Target, MmcB family DNA repair protein from Romboutsia timonensis (possibly a single domain of it): MNKCFISDIEYSHNNYRFDVIGVNLEENKIIILETKVSLNDYKKDNKKDNYIECCNELYIITNDYSVKLESEKNRNITGIIYYDTLRNSINVYKNDITNNNVKLNKDEVVKKIYNKYWNKIHKI

Starting nanobody, with residues numbered straight along the chain and not by an antibody scheme: QVQLVESGGGLVQAGGSLRLSCAASGSIGFIYTEGWYRQAPGKERELVAAIDVFGTIEYADSVKGRFTISRDNAKNTVYLQMNSLKPEDTAVYYCNFGLLFYESGSFTYEDYWGKGTPVTVSS

Co-folded model of the target and the binder:
Amino acid sequence: MNKCFISDIEYSHNNYRFDVIGVNLEENKIIILETKVSLNDYKKDNKKDNYIECCNELYIITNDYSVKLESEKNRNITGIIYYDTLRNSINVYKNDITNNNVKLNKDEVVKKIYNKYWNKIHKI
Amino acid sequence: QVQLVESGGGLVQAGGSLRLSCAASGSIGFIYTEGWYRQAPGKERELVAAIDVFGTIEYADSVKGRFTISRDNAKNTVYLQMNSLKPEDTAVYYCNFGLLFYESGSFTYEDYWGKGTPVTVSS
């Protein structure tokens, strides 16, 4: 069980919009996950090489083998969550890339996620 | 903790329509798959429709052309539009969220299921 993890989708910060942002409260880490479905999708994201500045760890989620290979070469990506269609399995590959100088304030991220969650619960 | 709230089931005449919805809330991690399964009395639970994070959609052959799955990522909600309903569609319908959780530098996959919403199609 992931006891101290909170997350939000389509999280916006300045000029960035992340598919998923998560905060591991126990490890005090910001995690960003980005879905890329093709090399074209991957290469068209001009901001992707700067996403690591906003998090401790950046993961690419893909079922495209070419995206997996290209992401493994990228020094700004912590890991890849790869769906292997041949084996029908989800595999995680780590690049040992971690940012310890995160530009986002973790407390502000947590507050923004909780405020969004609070508003959803109390809207009728 | 993950909470799934299903709605939209009920009794409908053959040829009619229903729209099911299922909202996920709480500490949901990352949504990897979302979908609908059904179980008729005395039968095994079977896939009806699913959509994954890549946008790939799968339907059971028995519902193709009649059912449409969709999602609203901002609301963590998955929908099933069921048209041209038949008595054979009578079942308890379960929403499913396949979720990825970050834990100590790794990711774990967990399936979560709704409580089920009965759908009865009368002839």

Nothing here was measured in a laboratory: the structures and the effects on binding are all computational predictions.

## Design 1: Y102->F

This edit removes one hydroxyl from a CDR3 tyrosine. The design is less likely to bind, by the model, and the starting nanobody stays the working design. Y102 sits against the target's F5, N24, I31, E57 and Y59, with a side-chain H-bond to E57 and a backbone H-bond to N2. Phenylalanine keeps the ring but cannot make the E57 bond, which may explain the drop. The model does not settle on a clear placement for F102, so its new contacts can't be read.

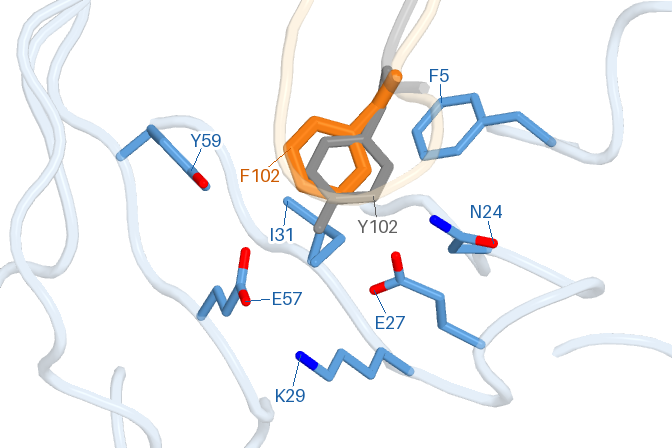
Y102->F near the target's F5, N24, I31, E57 and Y59, with the old side chain in gray, the new one in orange and target residues in blue. Each close-up shows one of several predicted models, with close polar atoms joined by dashes; a bond that most other predictions lack is treated as absent in the text.

## Design 2: S106->T

The edit adds a methyl group to a small polar CDR3 residue. The model sees practically no difference, and the working design is unchanged. Neither S106 nor T106 holds a lasting contact with the target. Both carry a hydroxyl and differ little in size, so a flat result is unsurprising.

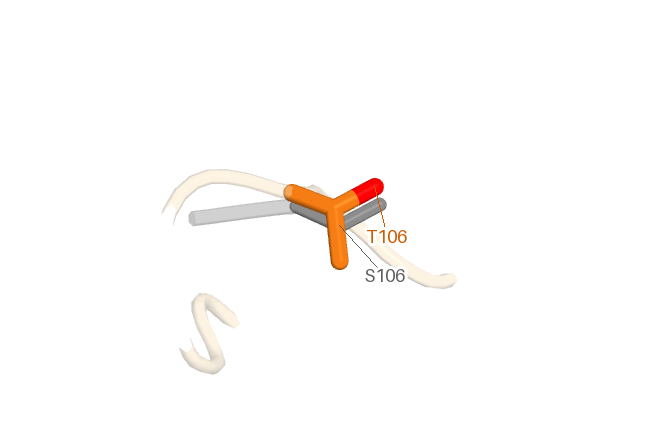
S106->T in CDR3, with no target residue close enough to be drawn.

## Design 3: S27->T/Y32->R/Y102->S

Two CDR1 edits join one in CDR3. The modelled interaction gets weaker, and the three edits are dropped. In the working design S27 has no steady partner, Y32 rests on the target's Y83 and I90, and Y102 holds its place among F5, N24, I31, E57 and Y59. Serine at 102 is far too small to replace a tyrosine ring there, a likely contributor. Still, the edits came together, the new placement is unclear, and no single one can be blamed.

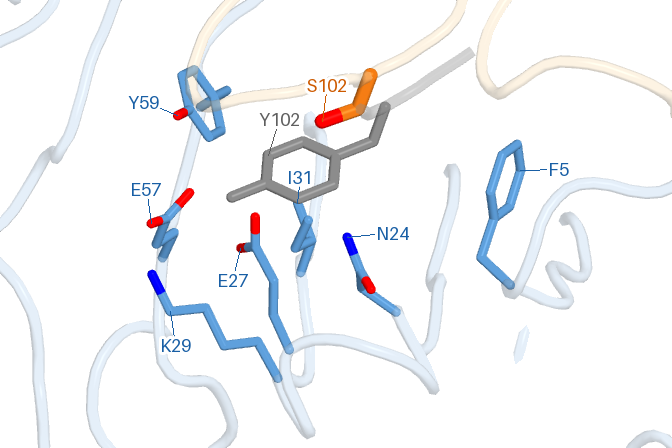
Y102->S, the CDR3 edit of the three, near the target's F5, N24, I31, E57 and Y59.

## Design 4: S27->I

Here a small polar CDR1 residue becomes a greasy one. Predicted binding is about level, so the working design stays put. I27 gains a contact with the target's I6, a natural match between two nonpolar side chains. Elsewhere, the backbone H-bonds from A74 to K120 and from Y102 to N2 disappear. The gain and the losses may offset each other.

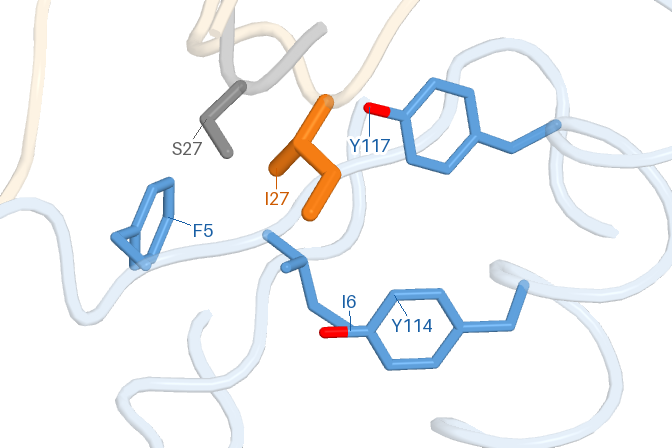
S27->I near the target's F5, I6, Y114 and Y117.

## Design 5: Y109->R

A CDR3 tyrosine gives way to a long, positively charged arginine. This design is more likely to bind, by the model, and becomes the working design. Y109 had lain against the target's I90. R109 instead forms side-chain H-bonds to N88, reaching both its backbone and its side chain. That polar partner probably suits arginine well. Nearby, L100 moves from I81 to I90, and Y102 loses its backbone H-bond to N2.

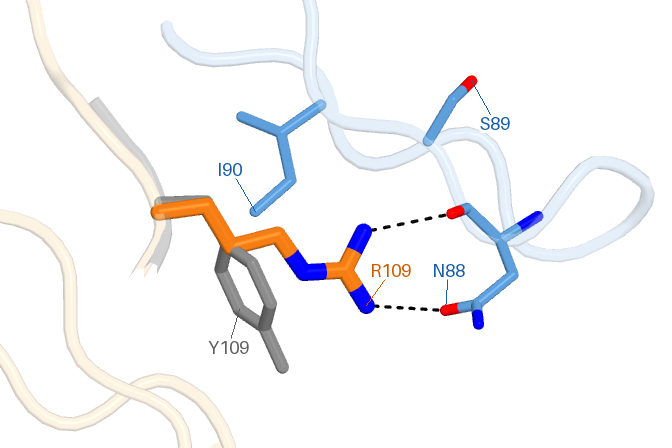
Y109->R near the target's N88, S89 and I90.

## Design 6: Y102->F

The edit from the first design returns, now alongside R109. The modelled interaction becomes much weaker, and Y102 is kept. Before the edit, the tyrosine still packs among F5, N24, I31, E57 and Y59 and still H-bonds to E57. Losing the hydroxyl that makes this bond is again the plausible cause, though the model gives no clear placement for F102 to confirm it.

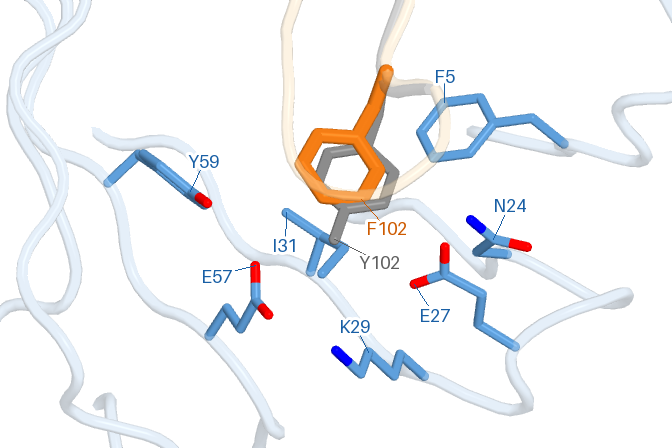
Y102->F, with R109 present, near the target's F5, N24, I31, E57 and Y59.

## Design 7: S27->D/F54->L/F107->L

One edit brings a negative charge to CDR1, and two swap phenylalanines for leucine, in CDR2 and CDR3. Binding is predicted to be far less likely, and the working design stands. F54 covers a broad patch of the target: T35, V37, I61, T62, N63 and Y83. F107 lies against L33, Y59, I81 and V92. Leucine is greasy too but smaller and without a ring, so it may fill these sites poorly. The three edits can't be separated, and the resulting placement is uncertain.

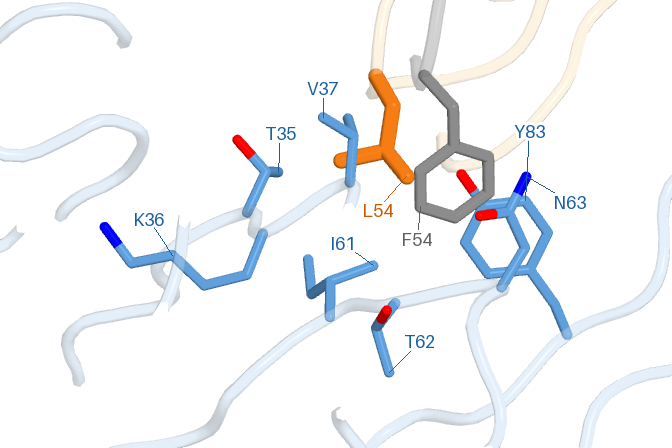
F54->L, the CDR2 edit of the three, near the target's T35, V37, I61, T62, N63 and Y83.

## Design 8: S104->E

A neutral CDR3 residue becomes negatively charged. The model calls it roughly even, and S104 remains. S104 H-bonds to the target's E27 through both its backbone and its side chain. E104 gives up those bonds and lies against E27, placing two negative charges close together. That should be unfavorable, yet the prediction hardly moves, and the contacts do not explain why.

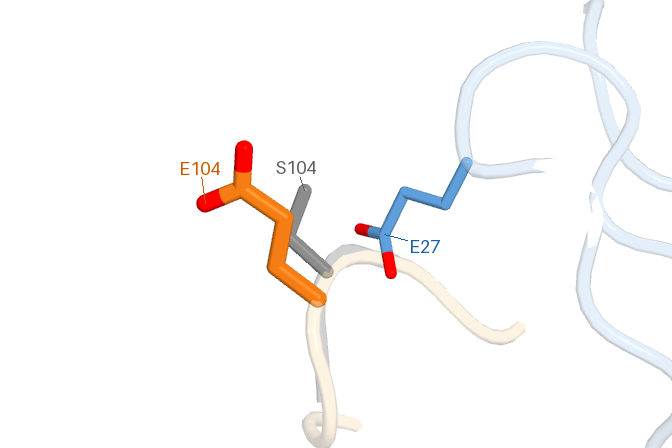
S104->E beside the target's E27.

## Design 9: F30->Y

This edit adds a hydroxyl to a CDR1 phenylalanine. The design is less likely to bind, by the model, so F30 stays. Both side chains pack against the target's V20, L33 and I61, and Y30 even gains an H-bond to T35. The extra bond does not rescue the design. One possible reason is the cost of placing a polar group in largely nonpolar surroundings.

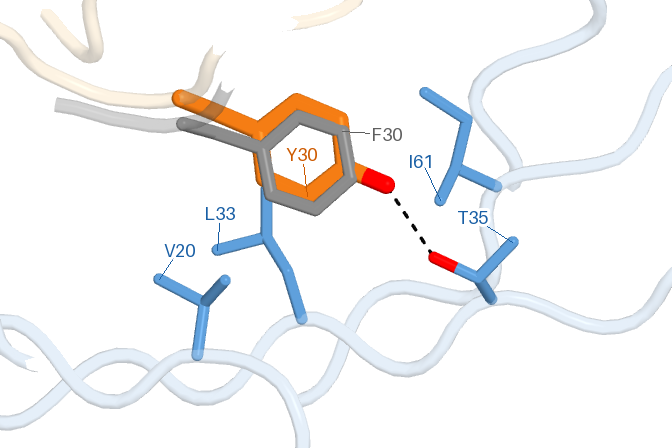
F30->Y near the target's V20, L33, T35 and I61.

## Design 10: Y32->I

A large aromatic CDR1 residue becomes a compact, fully nonpolar one. The modelled interaction gets stronger, and I32 joins R109 in the working design. Position 32 touches the target's I90 before and after, so the partner is the same and only the side chain differs. Isoleucine against isoleucine is a good nonpolar match, which may help. L100 also regains its contact with I81.

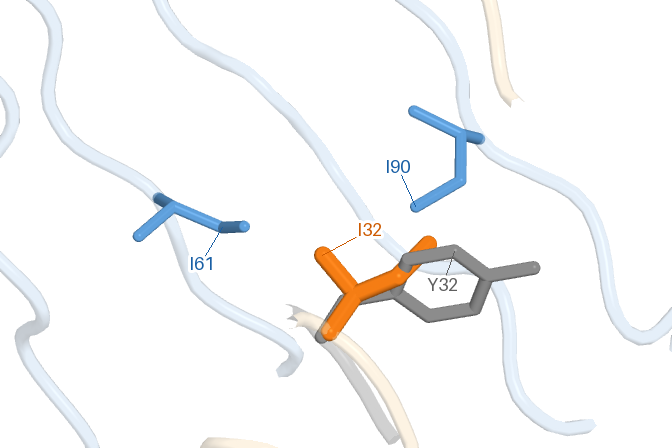
Y32->I near the target's I61 and I90.

## Design 11: F54->Y/L100->W/E103->L

Three edits land at once, one in CDR2 and two in CDR3. Predicted binding falls sharply, and all three are left behind. On paper the contacts look richer: Y54 keeps F54's partners, adds T85, and H-bonds to the backbone of T62 and Y83, while W100 spreads over I81, Y83 and I90. L103, like E103, only grazes the target. Y102 loses N24. These contacts do not account for the large drop, and no single edit can be singled out.

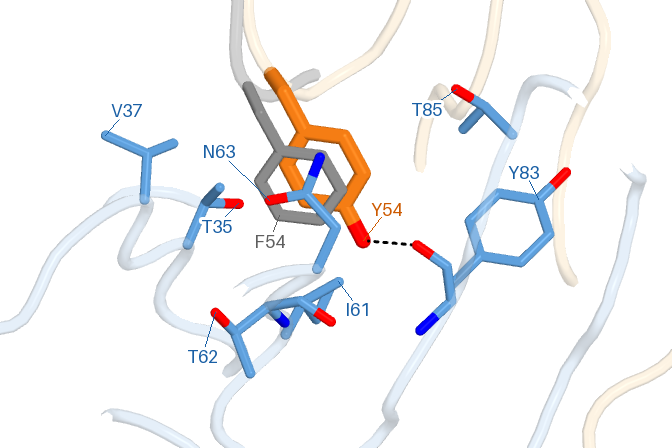
F54->Y, the CDR2 edit of the three, near the target's T35, V37, I61, T62, N63, Y83 and T85.

## Design 12: D52->T

A charged CDR2 residue is replaced by a neutral one. The outcome is a near tie, and D52 remains. Neither side chain has a steady partner on the target. Around it, T33 picks up Y83, G105 gains a backbone H-bond to K94 and R109 one to the backbone of N88, while G29 loses its backbone H-bond to S7. With no firm contact at stake at 52, a small effect makes sense.

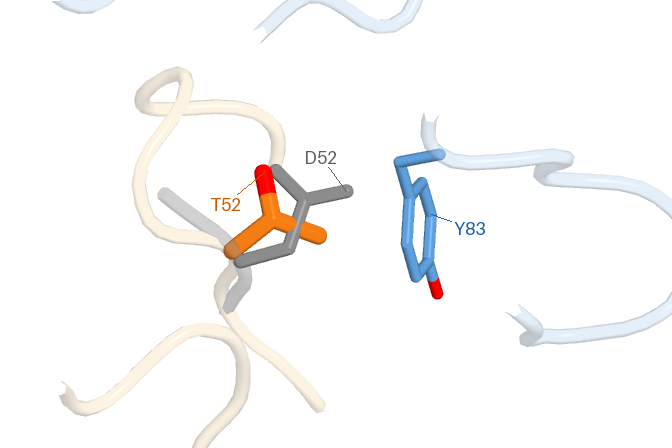
D52->T near the target's Y83.

## Design 13: T33->R/Y102->F/T108->V

This set combines a new CDR1 arginine, the familiar loss of the 102 hydroxyl, and a nonpolar swap late in CDR3. It is more likely to bind, by the model, and all three edits enter the working design. R33 now packs against the target's N88, where T33 had no steady contact. F102 keeps F5, I31 and Y59 but gives up N24 and E57, and V108 loses T108's touch on M1.

The whole binder also shifts. G105 gains backbone H-bonds to Y59 and K94, D52 reaches Y83, and S104 lets go of E27. F102 had fared poorly alone, so its setting appears to matter, but the gain belongs to the set.

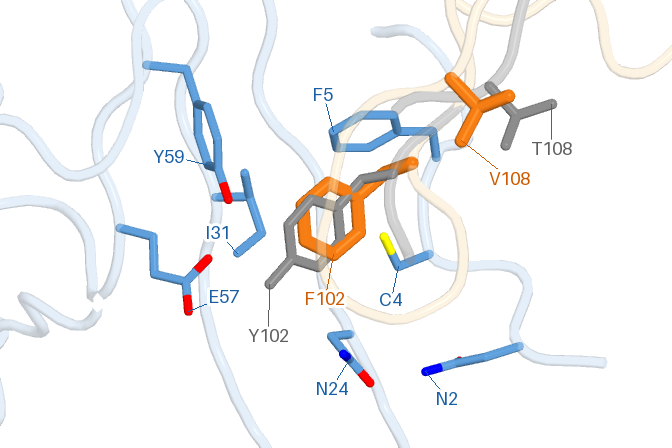
Y102->F and T108->V, two of the three edits, near the target's N2, F5, N24, I31, E57 and Y59.

## Design 14: F102->I

The newly placed phenylalanine becomes isoleucine. The modelled interaction weakens, and F102 is retained. F102 rests on the target's F5, I31 and Y59, whereas I102 touches N24 and I31. Losing a flat ring beside two aromatic residues is a reasonable explanation. G105's backbone H-bond to Y59 goes as well, despite new contacts from F30 and I32 to I61.

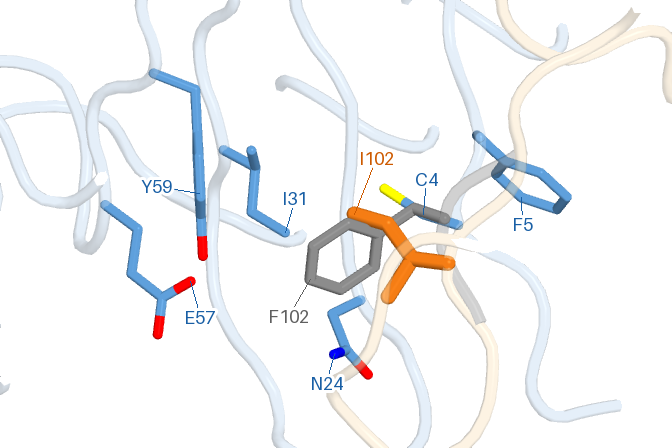
F102->I near the target's F5, N24, I31, E57 and Y59.

## Design 15: S106->G

This edit strips the side chain from position 106. The design is less likely to bind, by the model, and S106 stays. The serine only lightly meets Y59, V92 and K94, so its own contacts are a small loss. The neighboring G105, however, loses its backbone H-bonds to Y59 and K94. Glycine makes a chain more flexible, which may loosen this stretch.

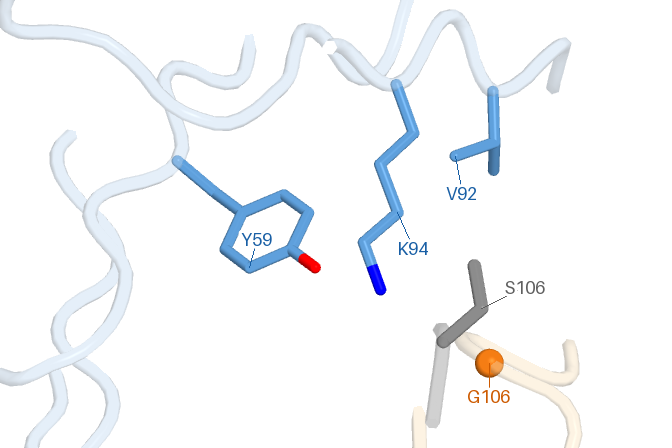
S106->G near the target's Y59, V92 and K94.

## Design 16: S104->R

A small neutral CDR3 residue becomes long and positively charged. Predicted binding barely changes, and the working design carries on with S104. Since the binder's shift, this serine has no steady target contact, and R104 finds none either. A side chain without a partner has little to change.

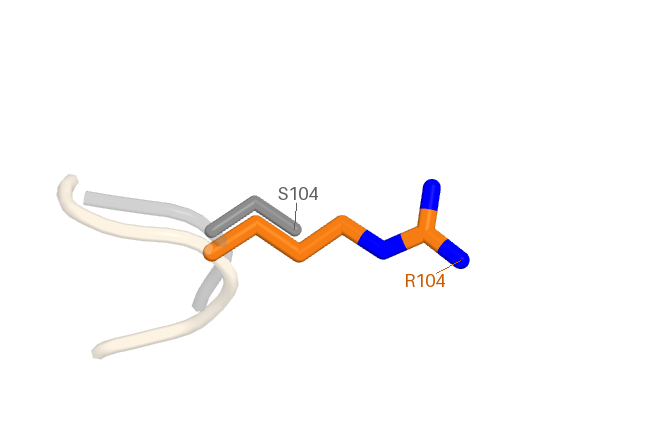
S104->R in CDR3, with no target residue close enough to be drawn.

## Design 17: R33->S

The CDR1 arginine is cut back to a short serine. The modelled interaction becomes far weaker, and R33 is kept. R33 packs against the target's N88, while S33 reaches nothing steadily, most likely because it is too short. G105 also loses its backbone H-bond to Y59. This edit, made alone, shows that the working design leans on R33.

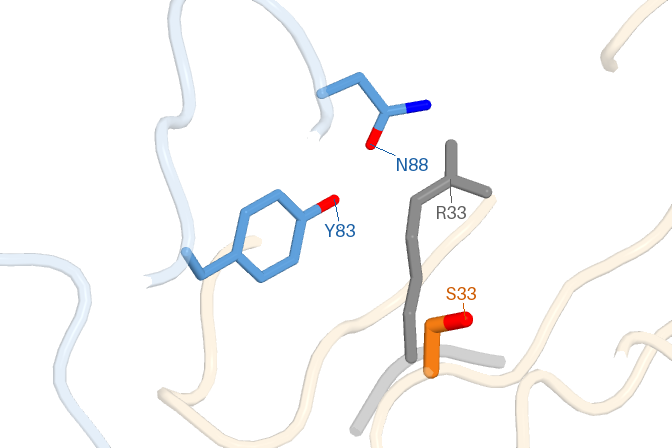
R33->S near the target's Y83 and N88.

## Design 18: E34->Q

This edit removes a negative charge from CDR1 while nearly preserving the side chain's size. The result is about even, and E34 stays. Neither residue has a steady contact with the target, which fits the quiet outcome.

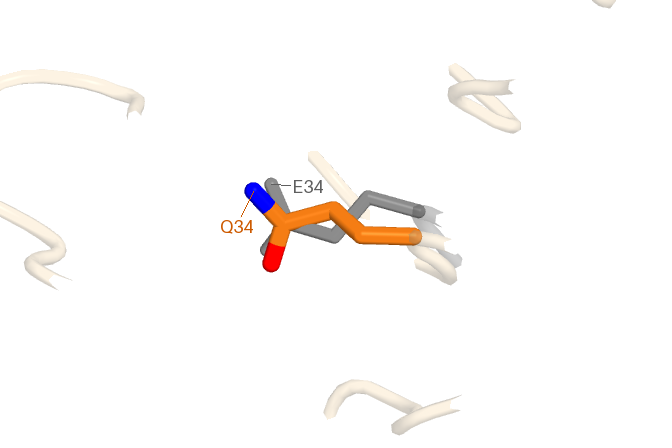
E34->Q in CDR1, with no target residue close enough to be drawn.

## The best design and what this target wants

The best of the series is design 13, which carries Y32->I, T33->R, Y102->F, T108->V and Y109->R. It is far more likely to bind than the starting nanobody, by the model, though its predicted interface earns only moderate confidence.

Final nanobody: QVQLVESGGGLVQAGGSLRLSCAASGSIGFIIREGWYRQAPGKERELVAAIDVFGTIEYADSVKGRFTISRDNAKNTVYLQMNSLKPEDTAVYYCNFGLLFFESGSFVREDYWGKGTPVTVSS

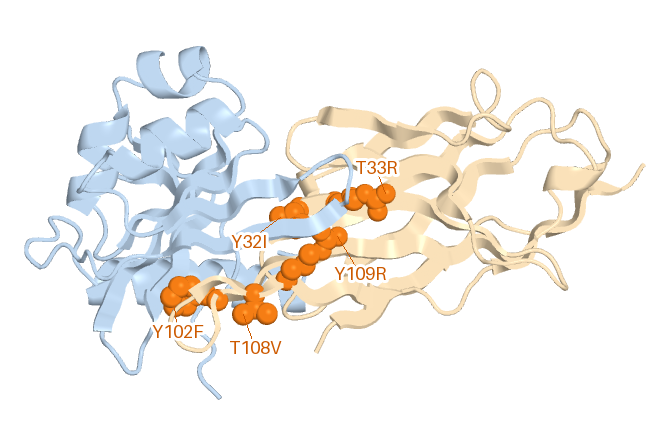
The whole final complex, with the target in pale blue, the binder in pale orange and the side chains that differ from the start as orange spheres.

The predictions favor a nonpolar core with arginines beside it. F30, F54 and F107 cover a largely greasy surface that includes V20, L33, I61 and I81. Keep F30, since tyrosine there scores lower even with an added H-bond. Keeping F54 and F107 is the cautious choice, as their replacements failed only in groups.

Position 102 wants an aromatic ring. Tyrosine suits the earlier placement, with its H-bond to E57, and phenylalanine works within the final set; isoleucine is weaker there. Position 32 favors isoleucine against I90.

Around N88, arginine is favored at 109, where it H-bonds, and at 33, where serine is a poor substitute. At 106, avoid glycine, which may disturb G105's backbone bonds to Y59 and K94; threonine is tolerated. Positions 34, 52 and 104 accepted the single edits tried with little predicted effect, as did 27 with isoleucine, leaving them freer for other needs.